Fitting a nanobody to a YozE SAM-like domain

How does a binder grip a helical surface that mixes acidic, polar and greasy side chains? Charges need partners, nonpolar groups need cover, and burying a polar group costs it its water. Our target is a YozE SAM-like domain-containing protein from a marine sediment metagenome, and our binder is a nanobody.

Target sequence: MRTKYTEDFEMFWKNWPGRYNPDGPARKVGKRDAFEIWKTMDDEDRQDAISVLERVSYIGTKYLPDAHRWLKRRMWEDCLKT

Starting binder: QVQLQESGGGLVMTGGSLRLSCAVSGRPILGLTMAWFRQAPGKEREFVSGMIILIETTYSADSVKDRFTISRDKTKNTVYLQMNSLKPEDTAVYYCAAKRIKSYTVSTKPEDYSYWGQGTQVTVSS

Predicted structure:
Amino acid sequence: MRTKYTEDFEMFWKNWPGRYNPDGPARKVGKRDAFEIWKTMDDEDRQDAISVLERVSYIGTKYLPDAHRWLKRRMWEDCLKT
Amino acid sequence: QVQLQESGGGLVMTGGSLRLSCAVSGRPILGLTMAWFRQAPGKEREFVSGMIILIETTYSADSVKDRFTISRDKTKNTVYLQMNSLKPEDTAVYYCAAKRIKSYTVSTKPEDYSYWGQGTQVTVSS
């Protein structure tokens, strides 16, 4: 076990919709890269990112970036405004 | 600014039911752990029931777990406490409280909660 993920991150990751995959379950890649960004975020940013996950699920298709890029670009802020 | 507003309290006979609501403004509740506490005159504020909204995990105090149910409405940014089979000892001011999600545990400690409503009175008469 090389990385011990925090429980809030595990909840975020489990509920991240992933990218559309025509051949099977939605694809989730870059968990460690996403966690490295997560660790740099303050508590309010982490909670804001979690707070919009139901809205991301409605958009989650082949156009959704990986969780790492979504976090790095602070894309939850756009979801809070809609 | 997160604000919590309780409603639905009132006077009810023993054996009756009430549903409390906690409307949350300022942010979506999905990133919160929401809980109900209550305080009877002369007593400490005590945990009643709570939910980690993202994963819908619930936990209720033993004294109410068979009678009270916490729930949420995905369309209204609101949590509820359904209180059935009410008893005189349930008489109290009921408070809605919230904290940021940080673990799989629903905390029962009032000091762990950052946001509080003003409370709603529930009175159960004989």
């Amino acid at each position: 076990m090389r990385t011990k993920y925090t429980e809030d991150f595990e909840m975020f990751w489990k509920n991240w919709p992933g990218r559309y995959n025509p051949d099977g379950p939605a694809r989730k890649v870059g968990k460690r890269d996403a966690f490295e960004i997560w660790k740099t975020m303050d508590d309010e940013d982490r909670q804001d990112a979690i707070s919009v996950l139901e809205r991301v699920s409605y958009i989650g298709t082949k156009y959704l970036p990986d969780a790492h890029r979504w976090l790095k670009r602070r894309m939850w802020e756009d979801c809070l405004k809609t | 600014q997160v604000q919590l507003q309780e409603s639905g309290g009132g006077l009810v006979m023993t054996g009756g039911s009430l549903r409390l609501s906690c409307a949350v403004s300022g942010r979506p509740i999905l990133g919160l752990t929401m809980a109900w506490f209550r305080q009877a005159p002369g007593k400490e504020r005590e945990f009643v029931s709570g939910m980690i909204i993202l994963i819908e995990t619930t936990y209720s105090a033993d004294s109410v777990k068979d009678r009270f149910t916490i729930s949420r409405d995905k369309t209204k940014n609101t949590v509820y406490l359904q209180m059935n089979s009410l008893k005189p000892e349930d008489t109290a001011v009921y408070y809605c409280a919230a904290k940021r999600i940080k673990s799989y545990t629903v905390s029962t400690k009032p000091e762990d909660y950052s946001y509080w409503g003003q409370g709603t009175q529930v009175t159960v008469s004989s």

Every structure and binding outcome here comes from computation, not experiment. Residues are numbered sequentially along each chain, without an antibody numbering scheme. Each variant is built on the running best and compared with it.

1. The binder's Leu54, in CDR2, rests against the target's Met11, Asn15 and Ile50. Does the L54S variant retain less predicted affinity than the running best? Prediction: yes, it retains less, and we keep leucine. Serine makes a backbone hydrogen bond with Asn15 but gives up the packing, and one polar link probably cannot repay the lost nonpolar cover.

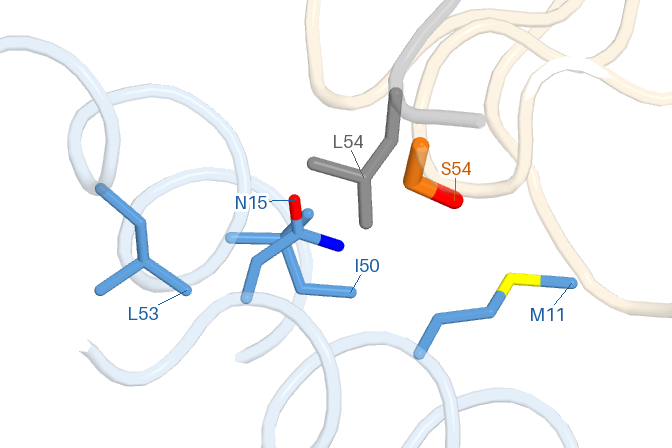
L54S beside target Met11, Asn15, Ile50 and Leu53, with the old side chain gray, the new one orange and target residues blue. Throughout, dashed lines are the polar contacts of just the one model drawn; the text follows the consensus of the predictions, so the two can differ.

2. Ser103, in CDR3, only grazes the target's Glu7 and Met11. Would you expect S103Y to push affinity up or down? Prediction: neither direction, it seems, so serine stays. Tyrosine leans on Glu7, while the binder's Lys102 trades its salt bridge with target Asp43 for a backbone hydrogen bond with Asp8. The gains and losses may cancel.

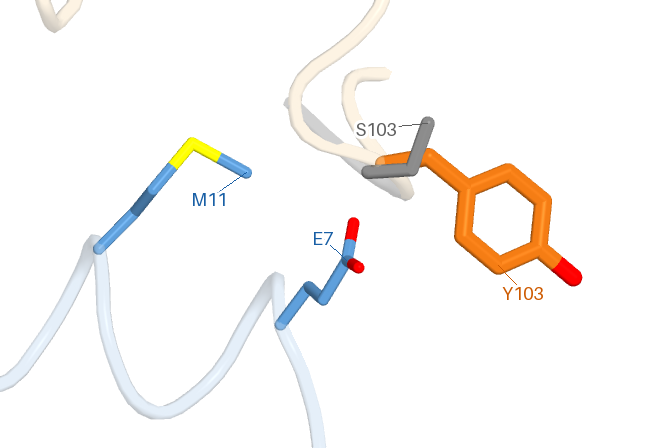
S103Y with target Glu7 and Met11.

3. Neither Leu32 in CDR1 nor Ser114 in CDR3 steadily touches the target. Does L32M+S114D sacrifice predicted binding strength? Prediction: no, strength improves, and this becomes the running best. Met32 merely brushes the target's Gln47, Asp114 makes no lasting contact, and the binder's Arg27 comes off Gln47. These contacts do not explain the gain, and we cannot credit either mutation alone.

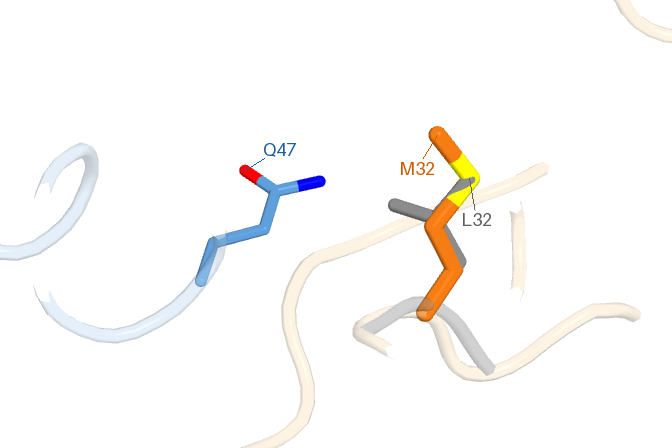
L32M with target Gln47.

4. Arg27, in CDR1, now forms salt bridges with the target's Glu44 and Asp48, while Leu54 covers Met11, Asn15 and Ile50. Would R27Q+L54V make the binder better? Prediction: probably not; it looks far worse, with no reliable bound arrangement, and is dropped. Removing a charge and shortening a nonpolar side chain could each hurt, but their shares are unknown.

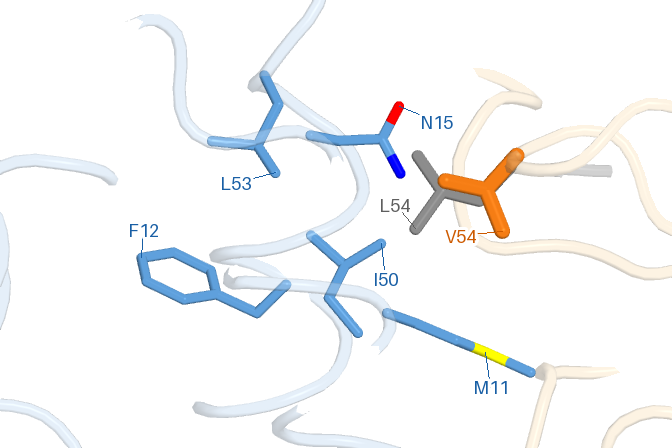
L54V with target Met11, Asn15 and Ile50.

5. Consider Arg27 again, paired with the same acids, and its CDR1 neighbour Leu30, which lies on the target's Ser51, Leu53 and Glu54. Does R27I+L30V leave less predicted affinity? Prediction: yes, it leaves less, so neither is kept. Ile27 touches Gln47 but cannot form salt bridges, and the shorter Val30 misses Leu53. Either loss could be responsible.

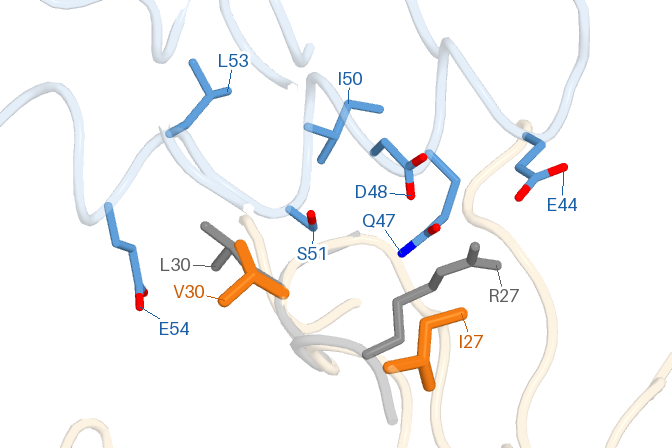
R27I+L30V with target Glu44, Gln47, Asp48, Ser51, Leu53 and Glu54.

6. Gly31, in CDR1, skims the target's Gln47, Ile50 and Ser51, and Arg100, in CDR3, lies against Asp43 and Gln47. Which way does G31Q+R100H move the modelled affinity? Prediction: sharply down, without a trustworthy binding geometry, and we discard the pair. Glutamine may crowd the helix, or histidine may lack the necessary reach.

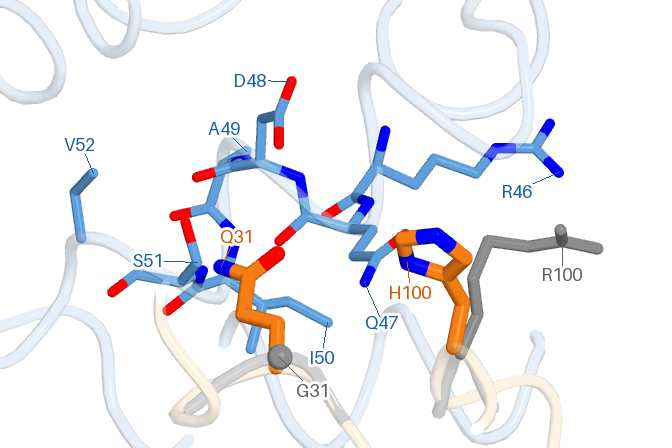
G31Q+R100H laid onto the earlier design's pose, with target Gln47, Ile50 and Ser51.

7. Now change only Arg100, the residue lying on target Asp43 and Gln47. Does R100Y cost predicted binding strength? Prediction: no, strength improves, and we carry tyrosine forward. It packs against the same residues, so the list of partners does not explain the gain. Perhaps a broad ring with a polar tip fits this surface well in the present design.

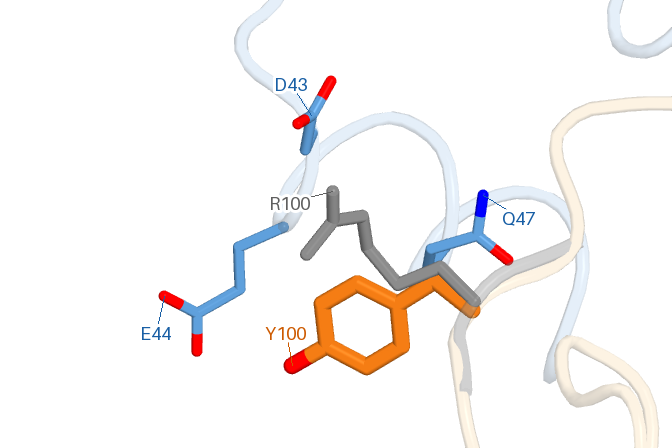
R100Y with target Asp43, Glu44 and Gln47.

8. Pro28, in CDR1, sits against the target's Ser51 and Leu80. Would P28L improve the binder? Prediction: probably, yes, and it joins the running best. Leu28 keeps Ser51, leaves Leu80 and gains a backbone hydrogen bond with Gln47, on which the binder's Met32 now settles. Removing proline's ring frees the backbone, which may let the loop seat more comfortably.

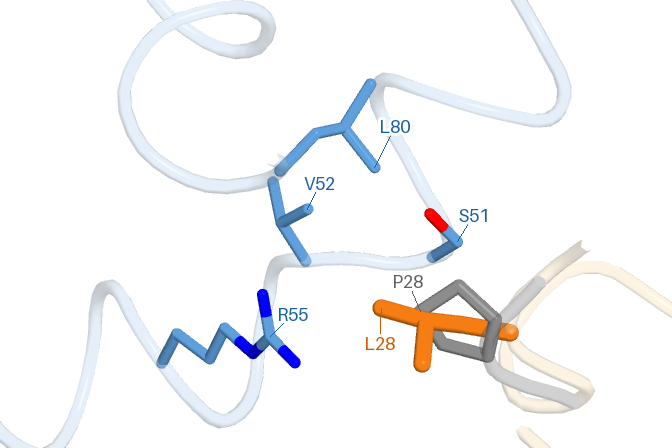
P28L with target Ser51, Val52, Arg55 and Leu80.

9. With Met32 resting on the target's Gln47, does the reversion M32L retain less predicted affinity? Prediction: no, it retains about the same, and methionine stays. Leucine makes the same contact, so either nonpolar side chain seems adequate here. That does not prove Asp114 caused the earlier gain, because the surrounding design has changed.

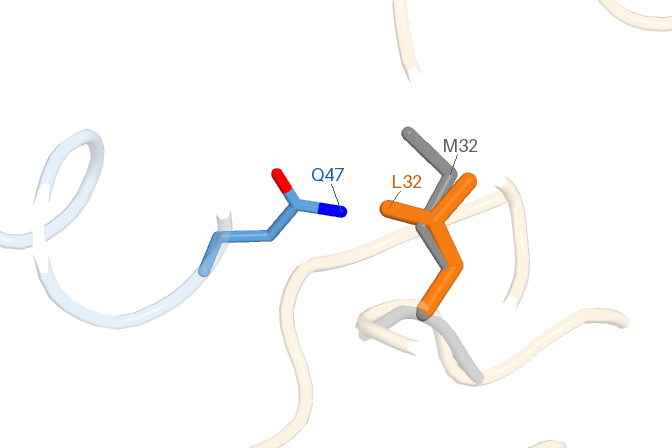
M32L with target Gln47.

10. Leu30 still spans the target's Ser51, Leu53 and Glu54. What is your guess for L30F: affinity up or down? Prediction: down, so leucine remains. Phenylalanine keeps those partners, and binder residues 28 and 31 gain backbone hydrogen bonds with Ser51, but the binder's Leu54 loses a contact it had acquired with target Leu53. The larger ring may disturb the neighbouring fit.

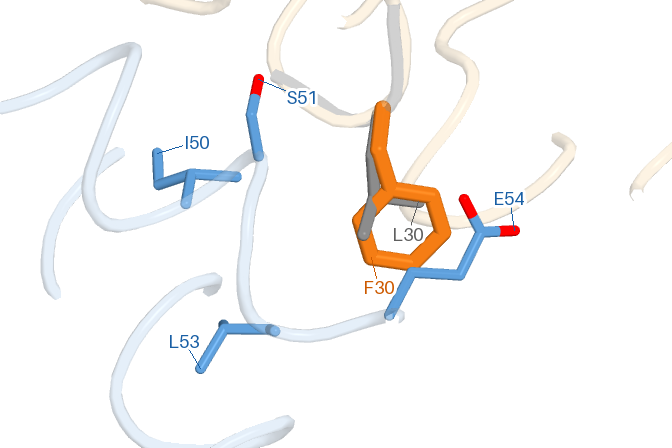
L30F with target Ile50, Ser51, Leu53 and Glu54.

11. Leu28 touches the target's Ser51 and hydrogen-bonds with Gln47, while Tyr100 now covers Asp43, Glu44 and Gln47. Does L28T+Y100K sacrifice predicted strength? Prediction: yes, a great deal, and both are dropped. Lys100 keeps its partners and adds a salt bridge with Glu44, yet Thr28 lacks the hydrogen bond and the binder's Met32 leaves Gln47. A new ion pair evidently guarantees nothing, though we cannot tell which mutation does the damage.

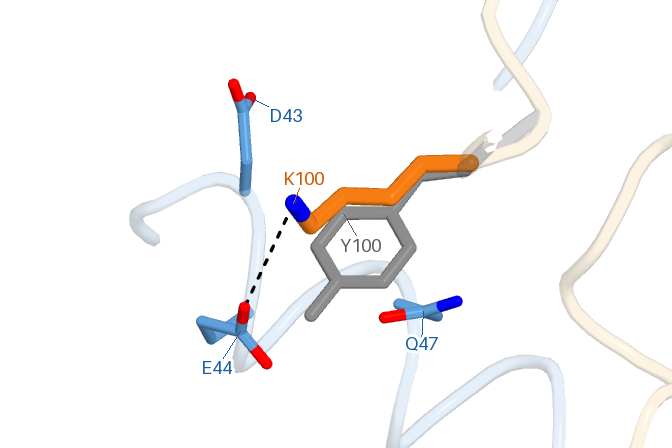
Y100K with target Asp43, Glu44 and Gln47.

12. Gly31 lies lightly by the target's Gln47, Ile50 and Ser51, and Tyr100 covers Asp43, Glu44 and Gln47. Would G31V+Y100F make a better binder? Prediction: probably not; it looks much worse and is set aside. Val31 presses on glycine's former neighbours, but binder residues 27, 28 and 30 all lose contacts. Phe100 keeps only Gln47, and the binder's Lys102 approaches the like-charged target Arg46. Crowding at 31, the missing hydroxyl at 100, or both may be to blame.

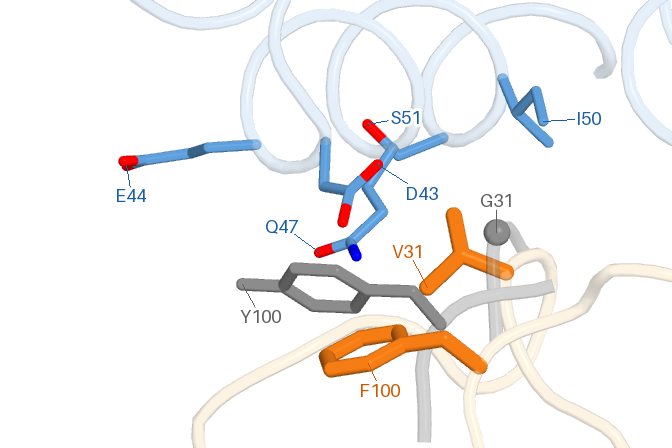
G31V+Y100F with target Asp43, Glu44, Gln47, Ile50 and Ser51.

13. Take Tyr100 alone, spread across target Asp43, Glu44 and Gln47. Does Y100T retain less predicted affinity than the running best? Prediction: yes, it retains less, and tyrosine stays. Threonine packs against Gln47 and hydrogen-bonds with it but reaches neither acid, while the CDR1 backbone shifts its hydrogen bonding to target Ser51. A hydroxyl on so short a side chain is apparently insufficient.

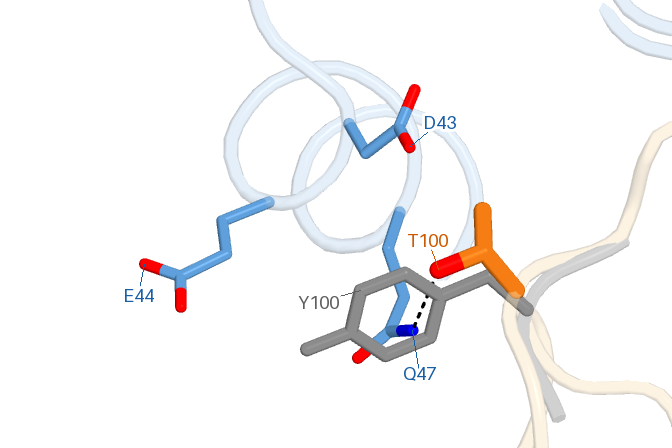
Y100T with target Asp43, Glu44 and Gln47.

14. Leu54 now nestles among the target's Met11, Asn15, Ile50 and Leu53. Does L54Q push the expected affinity up or down? Prediction: far down, with no dependable docked structure, so we keep leucine. Glutamine is similar in size, but its amide is probably costly to bury in this largely nonpolar patch.

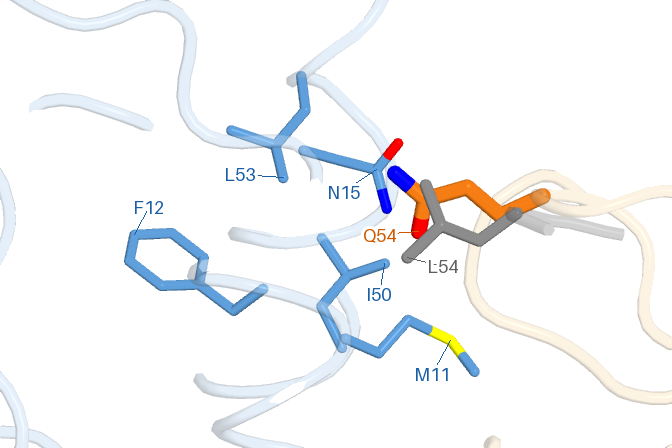
L54Q with target Met11, Phe12, Asn15, Ile50 and Leu53.

15. Tyr100 still lies over target Asp43, Glu44 and Gln47. Does the reversion Y100R give up predicted strength? Prediction: no, strength is roughly preserved, and the running best stands. Arginine packs on Asp43 and Gln47 and forms a salt bridge with Asp43, perhaps offsetting the contacts that binder residues 28 and 32 lose with Gln47. Tyrosine's earlier advantage may thus depend on context, since residue 28 was then proline.

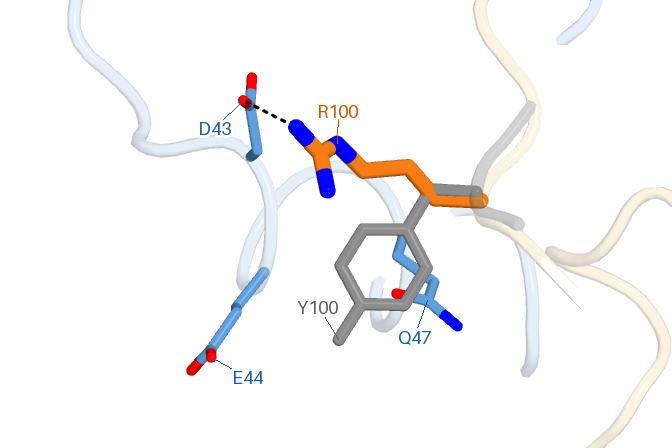
Y100R with target Asp43, Glu44 and Gln47.

16. Return to Leu54, set among target Met11, Asn15, Ile50 and Leu53. Would L54W make the binder better? Prediction: probably not; it looks far worse, yields no convincing complex and is dropped. Tryptophan is hydrophobic but probably too bulky, suggesting that this patch selects for shape as well as greasiness.

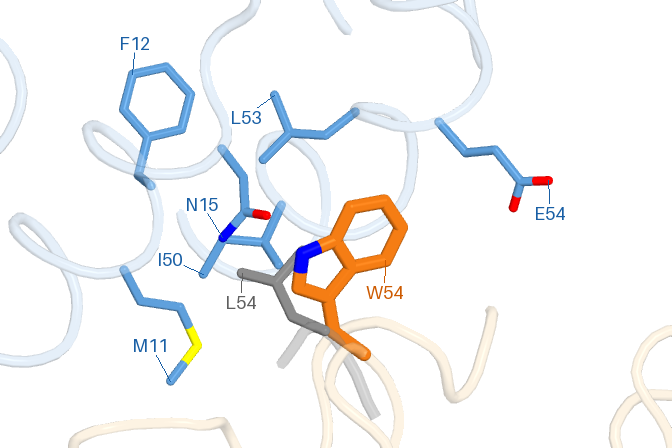
L54W with target Met11, Phe12, Asn15, Ile50 and Leu53.

The best design overall carries P28L+L32M+R100Y+S114D. It is predicted to bind far better than the start, with a confidently modelled interface.

Final binder: QVQLQESGGGLVMTGGSLRLSCAVSGRLILGMTMAWFRQAPGKEREFVSGMIILIETTYSADSVKDRFTISRDKTKNTVYLQMNSLKPEDTAVYYCAAKYIKSYTVSTKPEDYDYWGQGTQVTVSS

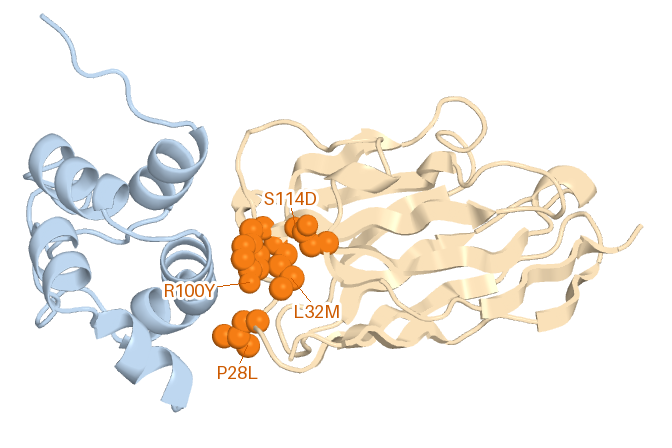
The final complex, with the target pale blue, the binder pale orange and side chains that differ from the start as orange spheres.

So what does this target want? The predictions favor leucine at binder position 54, covering the target's Met11, Asn15, Ile50 and Leu53, and at 30, against Ser51, Leu53 and Glu54. They prefer leucine to proline at 28 and accept methionine or leucine at 32. At 100 they favor a long, polar-tipped side chain, tyrosine or arginine, reaching both Asp43 and Gln47. Lysine there fared badly, though only alongside another mutation.

The modelled interface also pairs binder Arg27 with Glu44 and Asp48, Arg72 with Glu54, and Lys102 with Asp43, while binder Ile55, Ile101 and Tyr104 gather around Met11. None of these is tested alone.

The predictions argue against polar or oversized residues at 54, phenylalanine at 30 and a short side chain at 100. More tentatively, because the evidence comes from paired mutations, they favor keeping the positive charge at 27 and leaving Gly31 small.